The target is a DUF4031 domain-containing protein, or possibly one domain of it.

Target sequence: MTVYVDDMYRTAMGRFRHMKMSHMIADSTDELLAMADRIGLKRKWLQKAGTADEHFDIGMGLRAKAVAAGAVEITMRELQRRCAARRSATTHEQSN

Starting nanobody (VHH): EVQLVESGGGLVQAGGSLRLSCVASGIDYDGYLMAWYRQPPGNERDWVATIQMGDTEYADSVKGRFTVSRDNAKNTLYLQMNSLEPEDTATYYCWDYIKDIWGQGTLVTVSS

Structure prediction before any mutation:
């Protein structure tokens, strides 16, 4: 079981309109949704569900809760690499 | 279609208080992440406060004086502003992160 939260909040991108935001992803959809349940985040807010880029956008408060519940802190670059790896697998899944 | 409508602005003396409301209209609206911003006269729009699933965050300039809250049954976001200062004079806007929509704004003027 591994859920990850990135450090986008440290970048200009993660300070969209001056807010501090980060991404939360996991190795599987089930793990991601289980973490959302634990930290009080409704499952309906899952972004890009079923794709390689599925994630939640979280502020600093929910990010802290996820880390306290066992989420692993990674860089935004590492999160992007993990999503890219899923994208390759998803493309193979949709091929003949 | 969802619309955000702010209200509660007005003229208030320094040291006073106001509570702003932002009512979301629309079928089955459920705000994921909402925020208050303000635009002082002649300046850019600045972030004030954010609420996400009950978790709040504030700009340093308003911490301890402003409180954001939400009443989900009424689809209403509130901004309680206490100990107001002339520097708080601005048009206040609410914003929905997912839909990326703004209200029309409500003017707050704080006189010294």
């Amino acid at each position: 079981m591994t859920v990850y939260v990135d450090d986008m909040y440290r970048t200009a991108m993660g300070r969209f309109r001056h807010m501090k935001m980060s991404h939360m992803i996991a190795d599987s959809t089930d793990e991601l949704l289980a973490m959302a349940d634990r930290i009080g985040l409704k499952r309906k807010w899952l972004q890009k569900a079923g794709t390689a880029d599925e994630h939640f956008d979280i502020g600093m408060g929910l990010r802290a809760k996820a880390v306290a519940a066992g989420a692993v802190e990674i860089t935004m670059r590492e999160l992007q690499r993990r999503c890219a790896a899923r994208r390759s697998a998803t493309t193979h899944e949709q091929s003949n | 279609e969802v619309q955000l409508v702010e209200s509660g602005g007005g003229l208030v003396q320094a040291g006073g208080s106001l509570r702003l409301s932002c009512v979301a209209s629309g079928i089955d609206y459920d705000g994921y992440l909402m925020a208050w911003y303000r635009q002082p006269p002649g300046n850019e729009r600045d972030w004030v406060a954010t609420i996400q699933m009950g978790d709040t965050e504030y700009a340093d300039s308003v911490k301890g004086r402003f409180t954001v809250s939400r009443d989900n049954a009424k689809n209403t976001l509130y901004l309680q502003m206490n100990s107001l200062e002339p520097e708080d004079t601005a048009t206040y806007y609410c914003w929905d992160y997912i839909k990326d929509i703004w209200g029309q704004g409500t003017l707050v003027t704080v006189s010294s």

The site takes in a loop bearing Phe16, Arg17 and Met19, the strand residues Met21 and Asp57, a basic stretch where Lys42 and Lys44 precede Trp45, and a helix carrying Leu62 and Lys65. Both chains are numbered sequentially, without an antibody numbering scheme.

All structures and outcomes described here are model predictions, and none comes from an experiment. Each mutant of the nanobody is compared with the parent sequence, the best design up to that point.

## Mutant 1: M53W

M53W, in CDR2, is expected to hurt. The binder's Met53 rests against the target's Trp45, whereas the tryptophan mutant cannot be placed reliably on the target. A rigid indole may be too bulky for a space that accepts a flexible methionine.

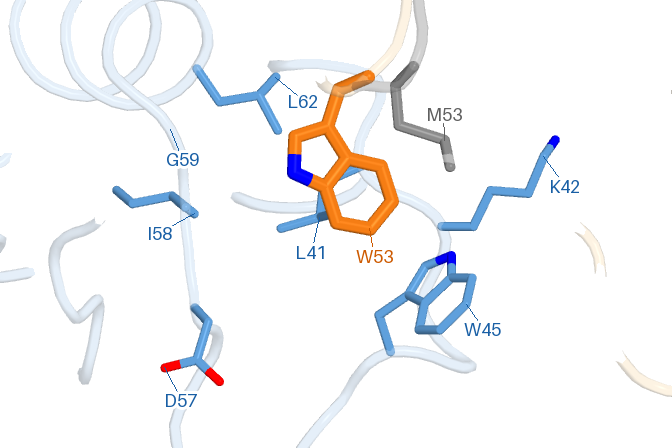
M53W near the target's Leu41, Lys42 and Trp45, with the old side chain gray, the new one orange and target residues blue. These views use one predicted model apiece and draw its polar contacts as dashes; the description keeps to bonds found in a majority of the models.

## Mutant 2: M53L

M53L is expected to make little difference. Leucine touches the target's Leu41 in place of Trp45, and the binder's Trp95 loses contact with the target's Arg17. One hydrophobic contact seems to substitute for another, and the parent sequence keeps methionine.

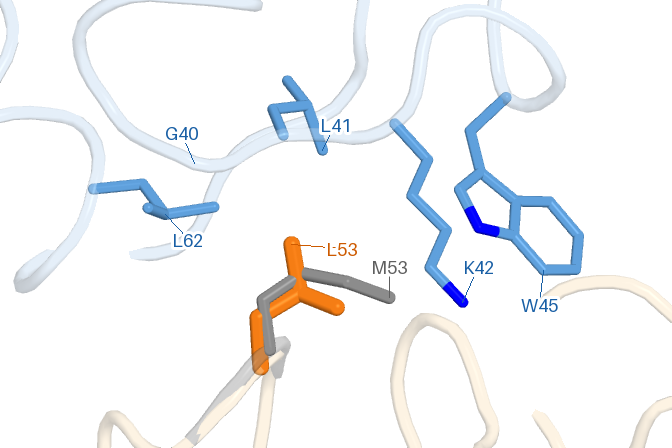
M53L beside the target's Leu41, Trp45 and Leu62.

## Mutant 3: L33R

The CDR1 mutation L33R is expected to hurt. The binder's Leu33 lies against the target's Met19 and Met21, and with arginine no dependable complex emerges. A charged group probably suits these nonpolar neighbours poorly.

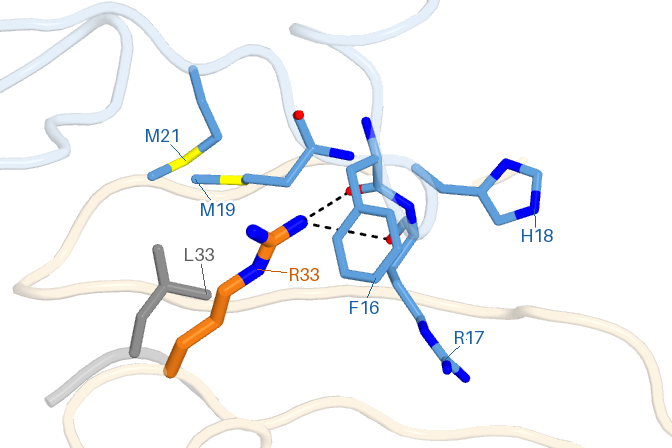
L33R with the target's Arg17, Met19 and Met21.

## Mutant 4: A35K

With A35K, also in CDR1, the design is expected to suffer. The binder's Ala35 only grazes the target's Met19, and lysine leaves the binding arrangement uncertain. A long cationic chain may be hard to accommodate beside a loop that is already basic.

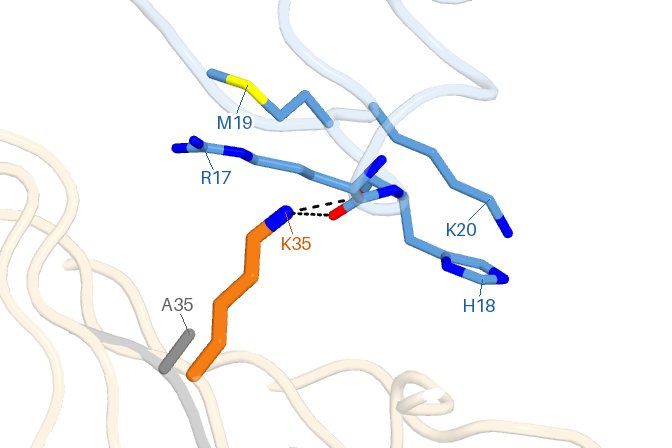
A35K beside the target loop from Arg17 to Lys20.

## Mutant 5: Y97L

In CDR3, Y97L is expected to hurt. The binder's Tyr97 contacts the target's Met19, Met21 and Asp57, and hydrogen-bonds to that aspartate. The leucine mutant has no trustworthy placement. Because ring and hydroxyl disappear together, this mutant alone cannot show which matters.

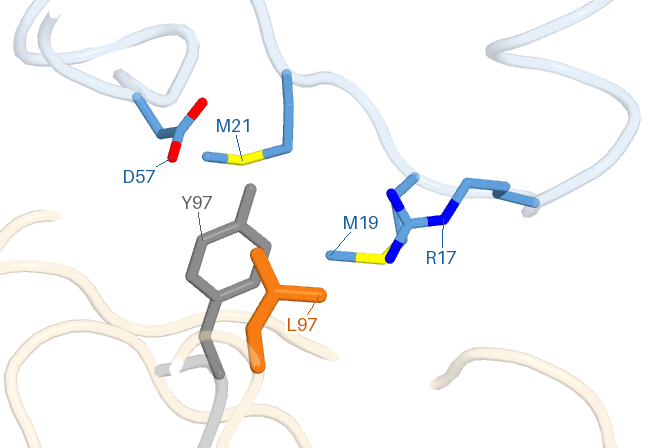
Y97L among the target's Met19, Met21 and Asp57.

## Mutant 6: I98R

I98R, in CDR3, is expected neither to help nor to hurt. Arginine keeps isoleucine's contact with the target's Trp45 and adds a hydrogen bond to its Gln47. The binder's Met53 and Asp55 also reach the target's Lys42 and Leu62, respectively. These extra contacts bring no evident benefit, and the mutation is not kept.

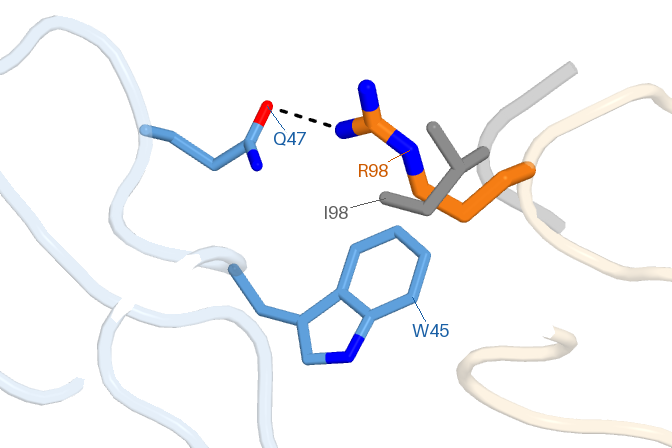
I98R next to the target's Trp45 and Gln47.

## Mutant 7: Y32R

Y32R, in CDR1, is expected to help. The binder's Tyr32 touches the target's Leu41, Trp45 and Asp57 and hydrogen-bonds to the Asp57 backbone. Arginine retains only the Trp45 contact.

The gain may lie with its neighbours. The binder's Asp28 now forms a salt bridge with the target's Lys44 and leans on its Trp45, while the binder's Asp30 gives up lying against Trp45 and settles against Lys42. This closer pairing of acids with lysines apparently outweighs the losses, which include binder Leu33 with target Met19 and binder Trp95 with target Arg17. Y32R enters the parent sequence.

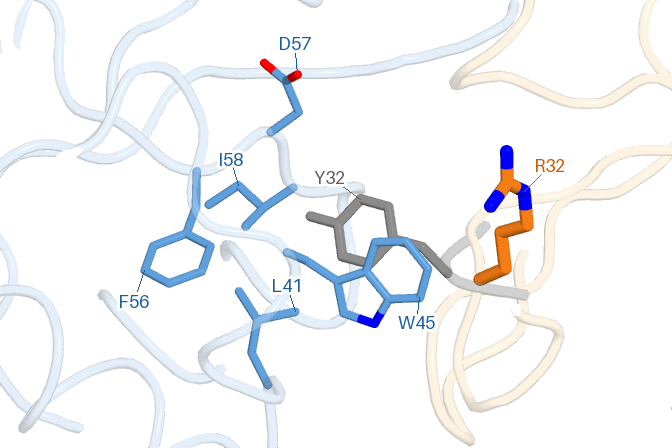
Y32R with the target's Leu41, Trp45 and Asp57.

## Mutant 8: D30Q/Q52R

D30Q/Q52R is expected to hurt badly. In the parent sequence, Asp30 of CDR1 forms salt bridges with the target's Lys42 and Lys44, and Gln52 of CDR2 hydrogen-bonds to the target backbone at Asp57 and Gly59. The mutant yields no reliable complex. Removing an acid and adding a base is plausibly unfavorable against this basic surface, though the two effects cannot be separated.

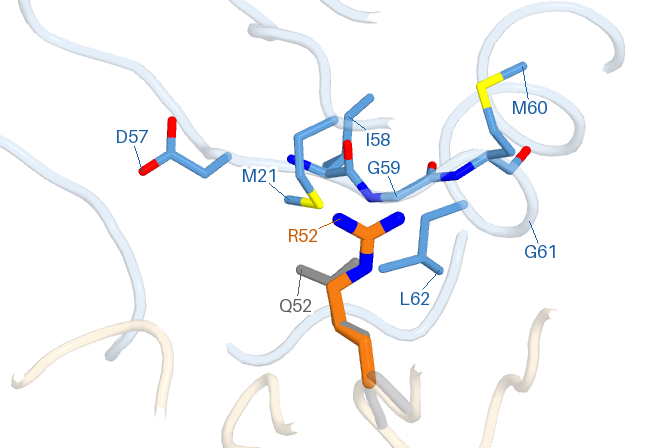
Q52R, laid onto the parent sequence's pose, near the target's Asp57, Ile58 and Gly59.

## Mutant 9: Y97F

No real change is expected from Y97F. Phenylalanine still touches the target's Met19 and Asp57, but loses the Met21 contact and the hydrogen bond to Asp57. Set beside Y97L, this suggests that the aromatic ring matters more than the hydroxyl. The parent sequence retains tyrosine.

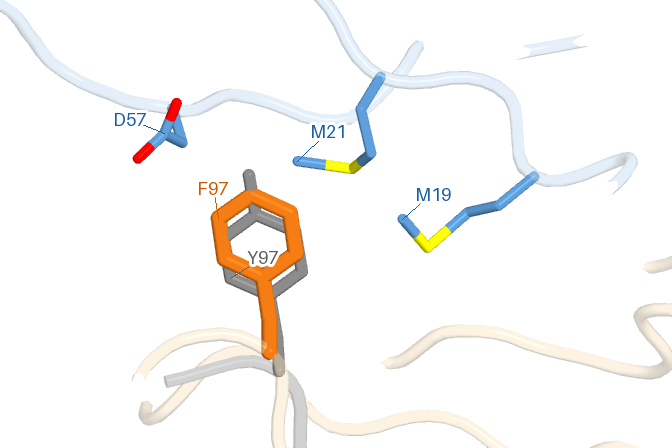
Y97F against the target's Met19, Met21 and Asp57.

## Mutant 10: L33R/D55E

Together, L33R/D55E are expected to hurt severely. The binder's Leu33 touches the target's Met21, while Asp55 in CDR2 meets the target's Leu62 and pairs with its Lys65. The mutant's position on the target is unresolved. L33R is the likelier cause, since it is unfavorable alone in the starting design, but D55E is not isolated.

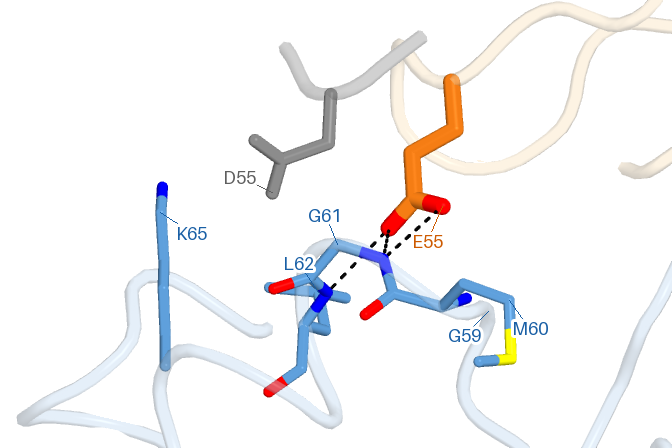
D55E near the target's Gly61, Leu62 and Lys65.

## Mutant 11: M53F

M53F is expected to hurt a great deal. In the current parent sequence, Met53 lies along the target's Leu41 and Lys42, and phenylalanine gives no convincing bound structure. Since leucine is tolerated and tryptophan is not, the difficulty appears to be aromatic bulk more than hydrophobicity.

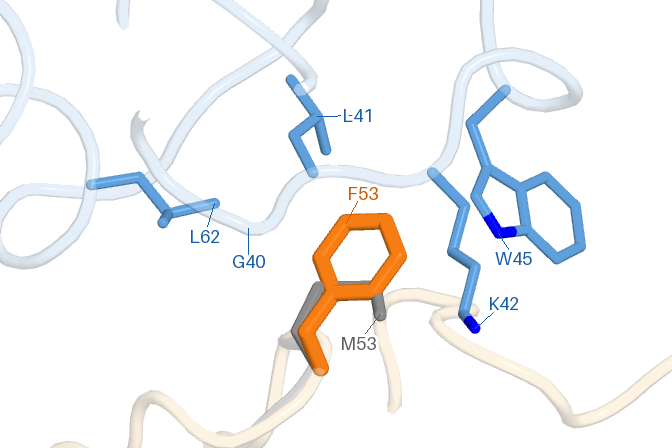
M53F beside the target's Gly40, Leu41 and Lys42.

## Mutant 12: D28F/M53W

The pair D28F/M53W is expected to do great harm. It removes the binder's Asp28, which bridges to the target's Lys44 and touches its Trp45, and puts an indole where methionine meets the target's Leu41 and Lys42. No complex is predicted with confidence. M53W is already unfavorable alone, and losing the acid may add to the cost.

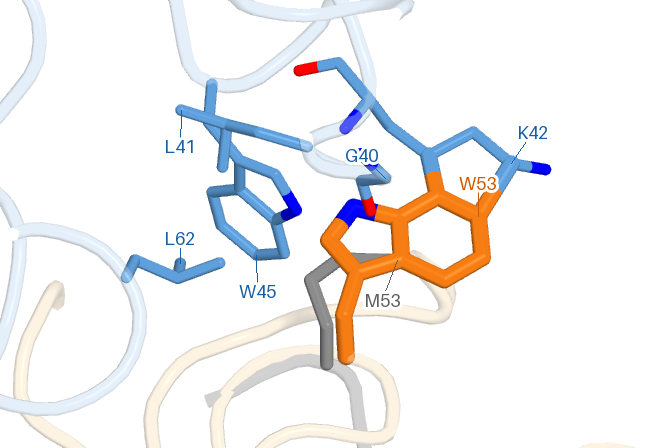
M53W with the target's Leu41, Lys42 and Trp45.

## Mutant 13: M53E/D55E

M53E/D55E, both in CDR2, is expected to help greatly. Where methionine simply rests on the target's Leu41 and Lys42, the binder's Glu53 fits against Gly40 and Leu41, forms a salt bridge with Lys42, and hydrogen-bonds to the Lys42 backbone and to Trp45. The binder's Glu55 keeps the salt bridge to the target's Lys65 and the Leu62 contact, and now also lies against Gly61 and Lys65. A backbone hydrogen bond from binder Asp30 to target Trp45 is lost.

Glutamate is slender like methionine, but can satisfy nearby donors and charges, which may explain much of the gain. Neither mutation is tested alone, so they share the credit, and both join the parent sequence.

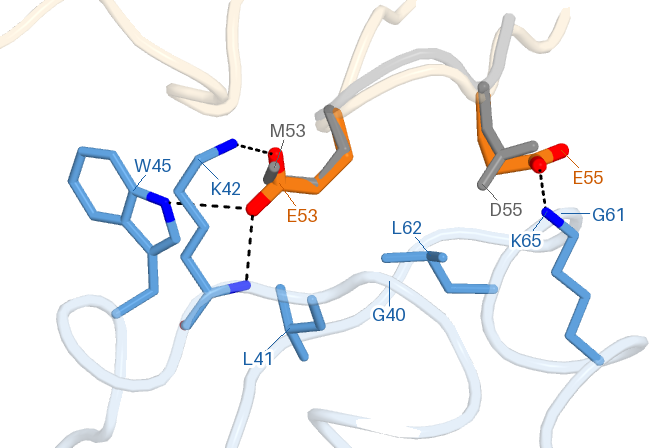
M53E/D55E with the target's Lys42, Trp45, Leu62 and Lys65.

## Mutant 14: Q52Y

Q52Y is expected to hurt markedly. The binder's Gln52 hydrogen-bonds to the target backbone at Asp57 and Gly59 and touches Leu62. With tyrosine, the nanobody finds no well-defined seat. A phenol probably cannot reproduce the amide's hydrogen-bonding geometry in the same space.

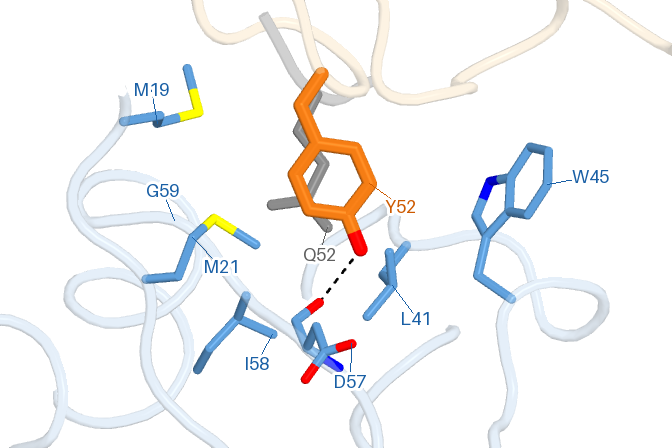
Q52Y near the target's Asp57, Ile58 and Gly59.

## Mutant 15: E53Y/Y97F

A large setback is expected from E53Y/Y97F. The binder's Glu53 makes polar bonds to the target's Lys42 and Trp45, and its Tyr97 now rests on the target's Phe16 and Asp57. The mutant cannot be positioned with any certainty. Y97F is neutral in an earlier parent sequence, so suspicion falls on exchanging the carboxylate for a ring.

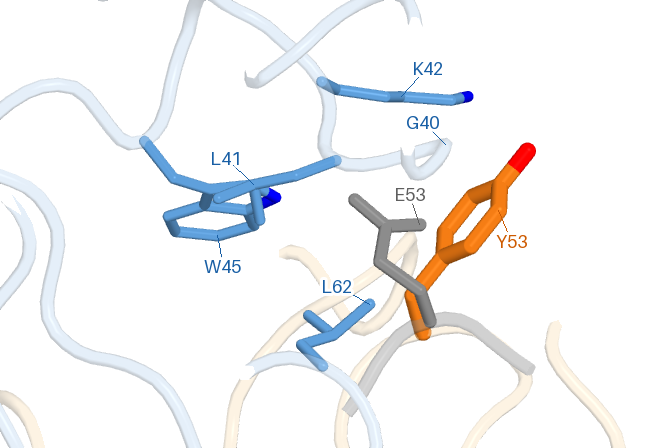
E53Y beside the target's Leu41, Lys42 and Trp45.

## Mutant 16: R32L/E53Y

R32L/E53Y is expected to hurt heavily. It replaces the binder's Arg32, which lies on the target's Trp45, and removes the salt bridge from binder Glu53 to target Lys42. No credible complex results. The outcome fits the poor showing of aromatic residues at position 53, although the share due to R32L is unknown.

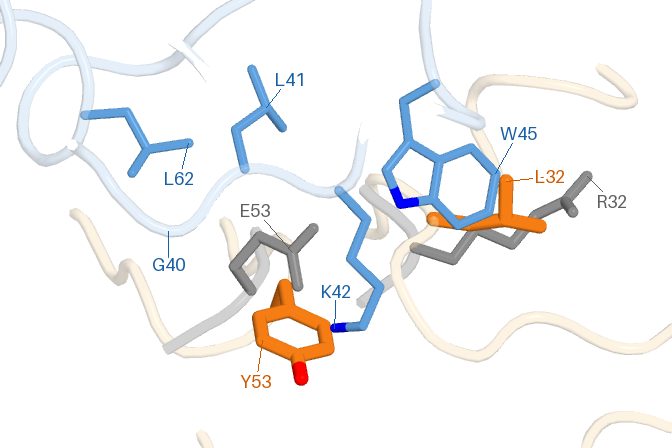
R32L/E53Y, laid onto the parent sequence's pose, with the target's Leu41, Lys42 and Trp45.

## Mutant 17: L33M/A35Y

In CDR1, L33M/A35Y is expected to hurt. The binder's residue 33 shifts from the target's Met21 to its Ile58. Tyrosine lies against the target's Met19, which alanine only brushes, and hydrogen-bonds to its backbone. However, the binder's framework residues Tyr37, Asp46 and Trp47 lose hydrogen bonds to the target's Phe16, His18 and Arg17, respectively. The new side chains may displace this loop from the framework.

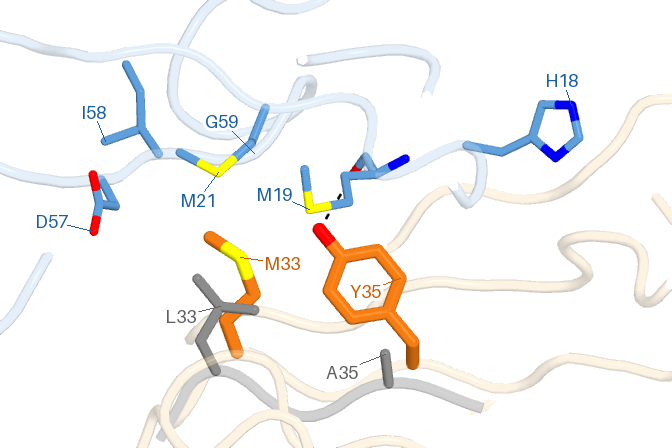
L33M/A35Y with the target's Met19, Met21 and Ile58.

## Mutant 18: D28K

The charge reversal D28K is expected to hurt. The binder's Asp28 pairs with the target's Lys44 and touches its Trp45, whereas lysine makes no lasting contact. The binder's Asp30 also loses its salt bridge to the target's Lys42, though it gains a backbone hydrogen bond there and a contact with Trp45. Repulsion between lysines probably loosens this edge of CDR1.

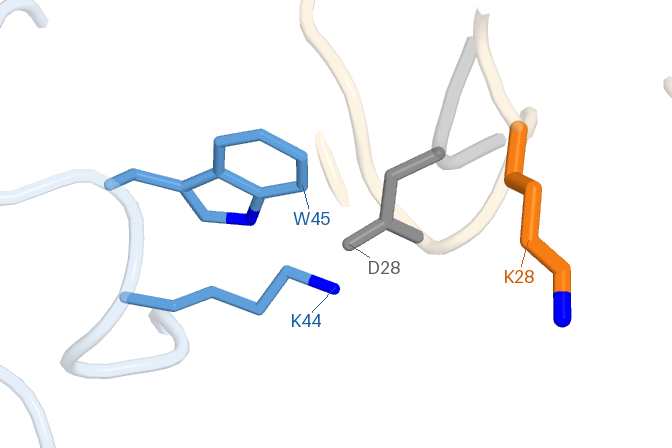
D28K next to the target's Lys44 and Trp45.

## Mutant 19: W95I

W95I, in CDR3, is expected to help. Tryptophan touches the target's Phe16 and Met19, and isoleucine only Phe16. The binder's Tyr37 gains a hydrogen bond to the target's Arg17 backbone, and its Asp30 recovers the backbone bond to the target's Trp45. Against this, hydrogen bonds from binder Trp47 to target Arg17 and from binder Glu53 to target Trp45 disappear, and the binder's Arg45 approaches the target's like-charged Arg15.

The smaller side chain may let the target loop settle more comfortably, but the contacts do not clearly explain the gain. W95I is carried forward.

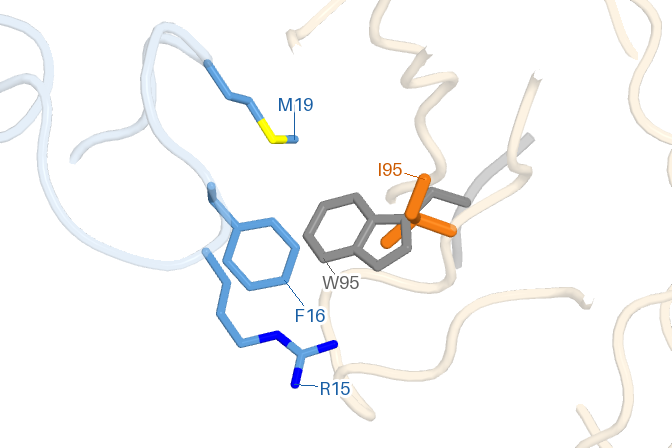
W95I with the target's Arg15, Phe16 and Met19.

## The resulting design

The best design overall is Y32R/M53E/D55E/W95I. Together these mutations are expected to help greatly relative to the start, and the interface is predicted with confidence.

Final sequence: EVQLVESGGGLVQAGGSLRLSCVASGIDYDGRLMAWYRQPPGNERDWVATIQEGETEYADSVKGRFTVSRDNAKNTLYLQMNSLEPEDTATYYCIDYIKDIWGQGTLVTVSS

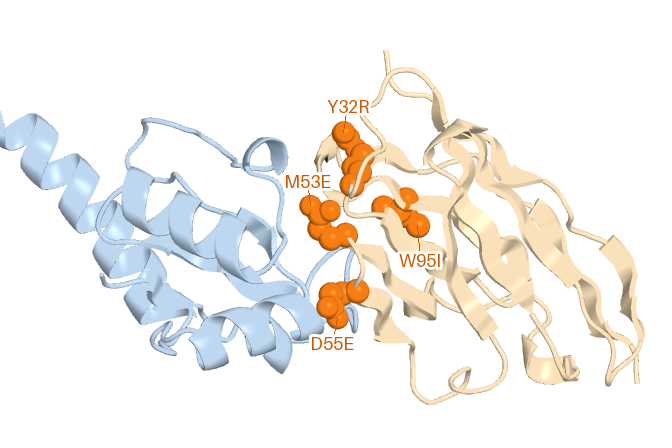
The whole final complex, with the target pale blue, the binder pale orange and the side chains that differ from the start as orange spheres.

## What the target asks of a binder

The predictions favor acidic side chains facing the target's lysines. The binder's Asp28 and Asp30 pair with Lys44, its Asp30 and Glu53 with Lys42, and its Glu55 with Lys65. Between these charged patches, they favor glutamine at binder position 52 to bond with the target backbone, and arginine over tyrosine at position 32, beside the target's Trp45.

Around the target's Phe16, Met19 and Met21, the preferred binder surface is largely nonpolar: leucine at 33, a small residue at 35, isoleucine over tryptophan at 95, and an aromatic ring at 97, with or without its hydroxyl. The binder's framework also carries the interface, with Tyr37, Asp46, Trp47 and Trp102 holding the target loop. Nearby, the binder's Glu44 and Asp100 pair with the target's Arg17 and Arg15, respectively.

The predictions disfavor aromatic rings at binder positions 52 and 53, positive charge at 28, 33 and 35, and leucine at 97. They also give no reason to pursue a new local contact at the cost of the framework's hydrogen bonds to the target loop.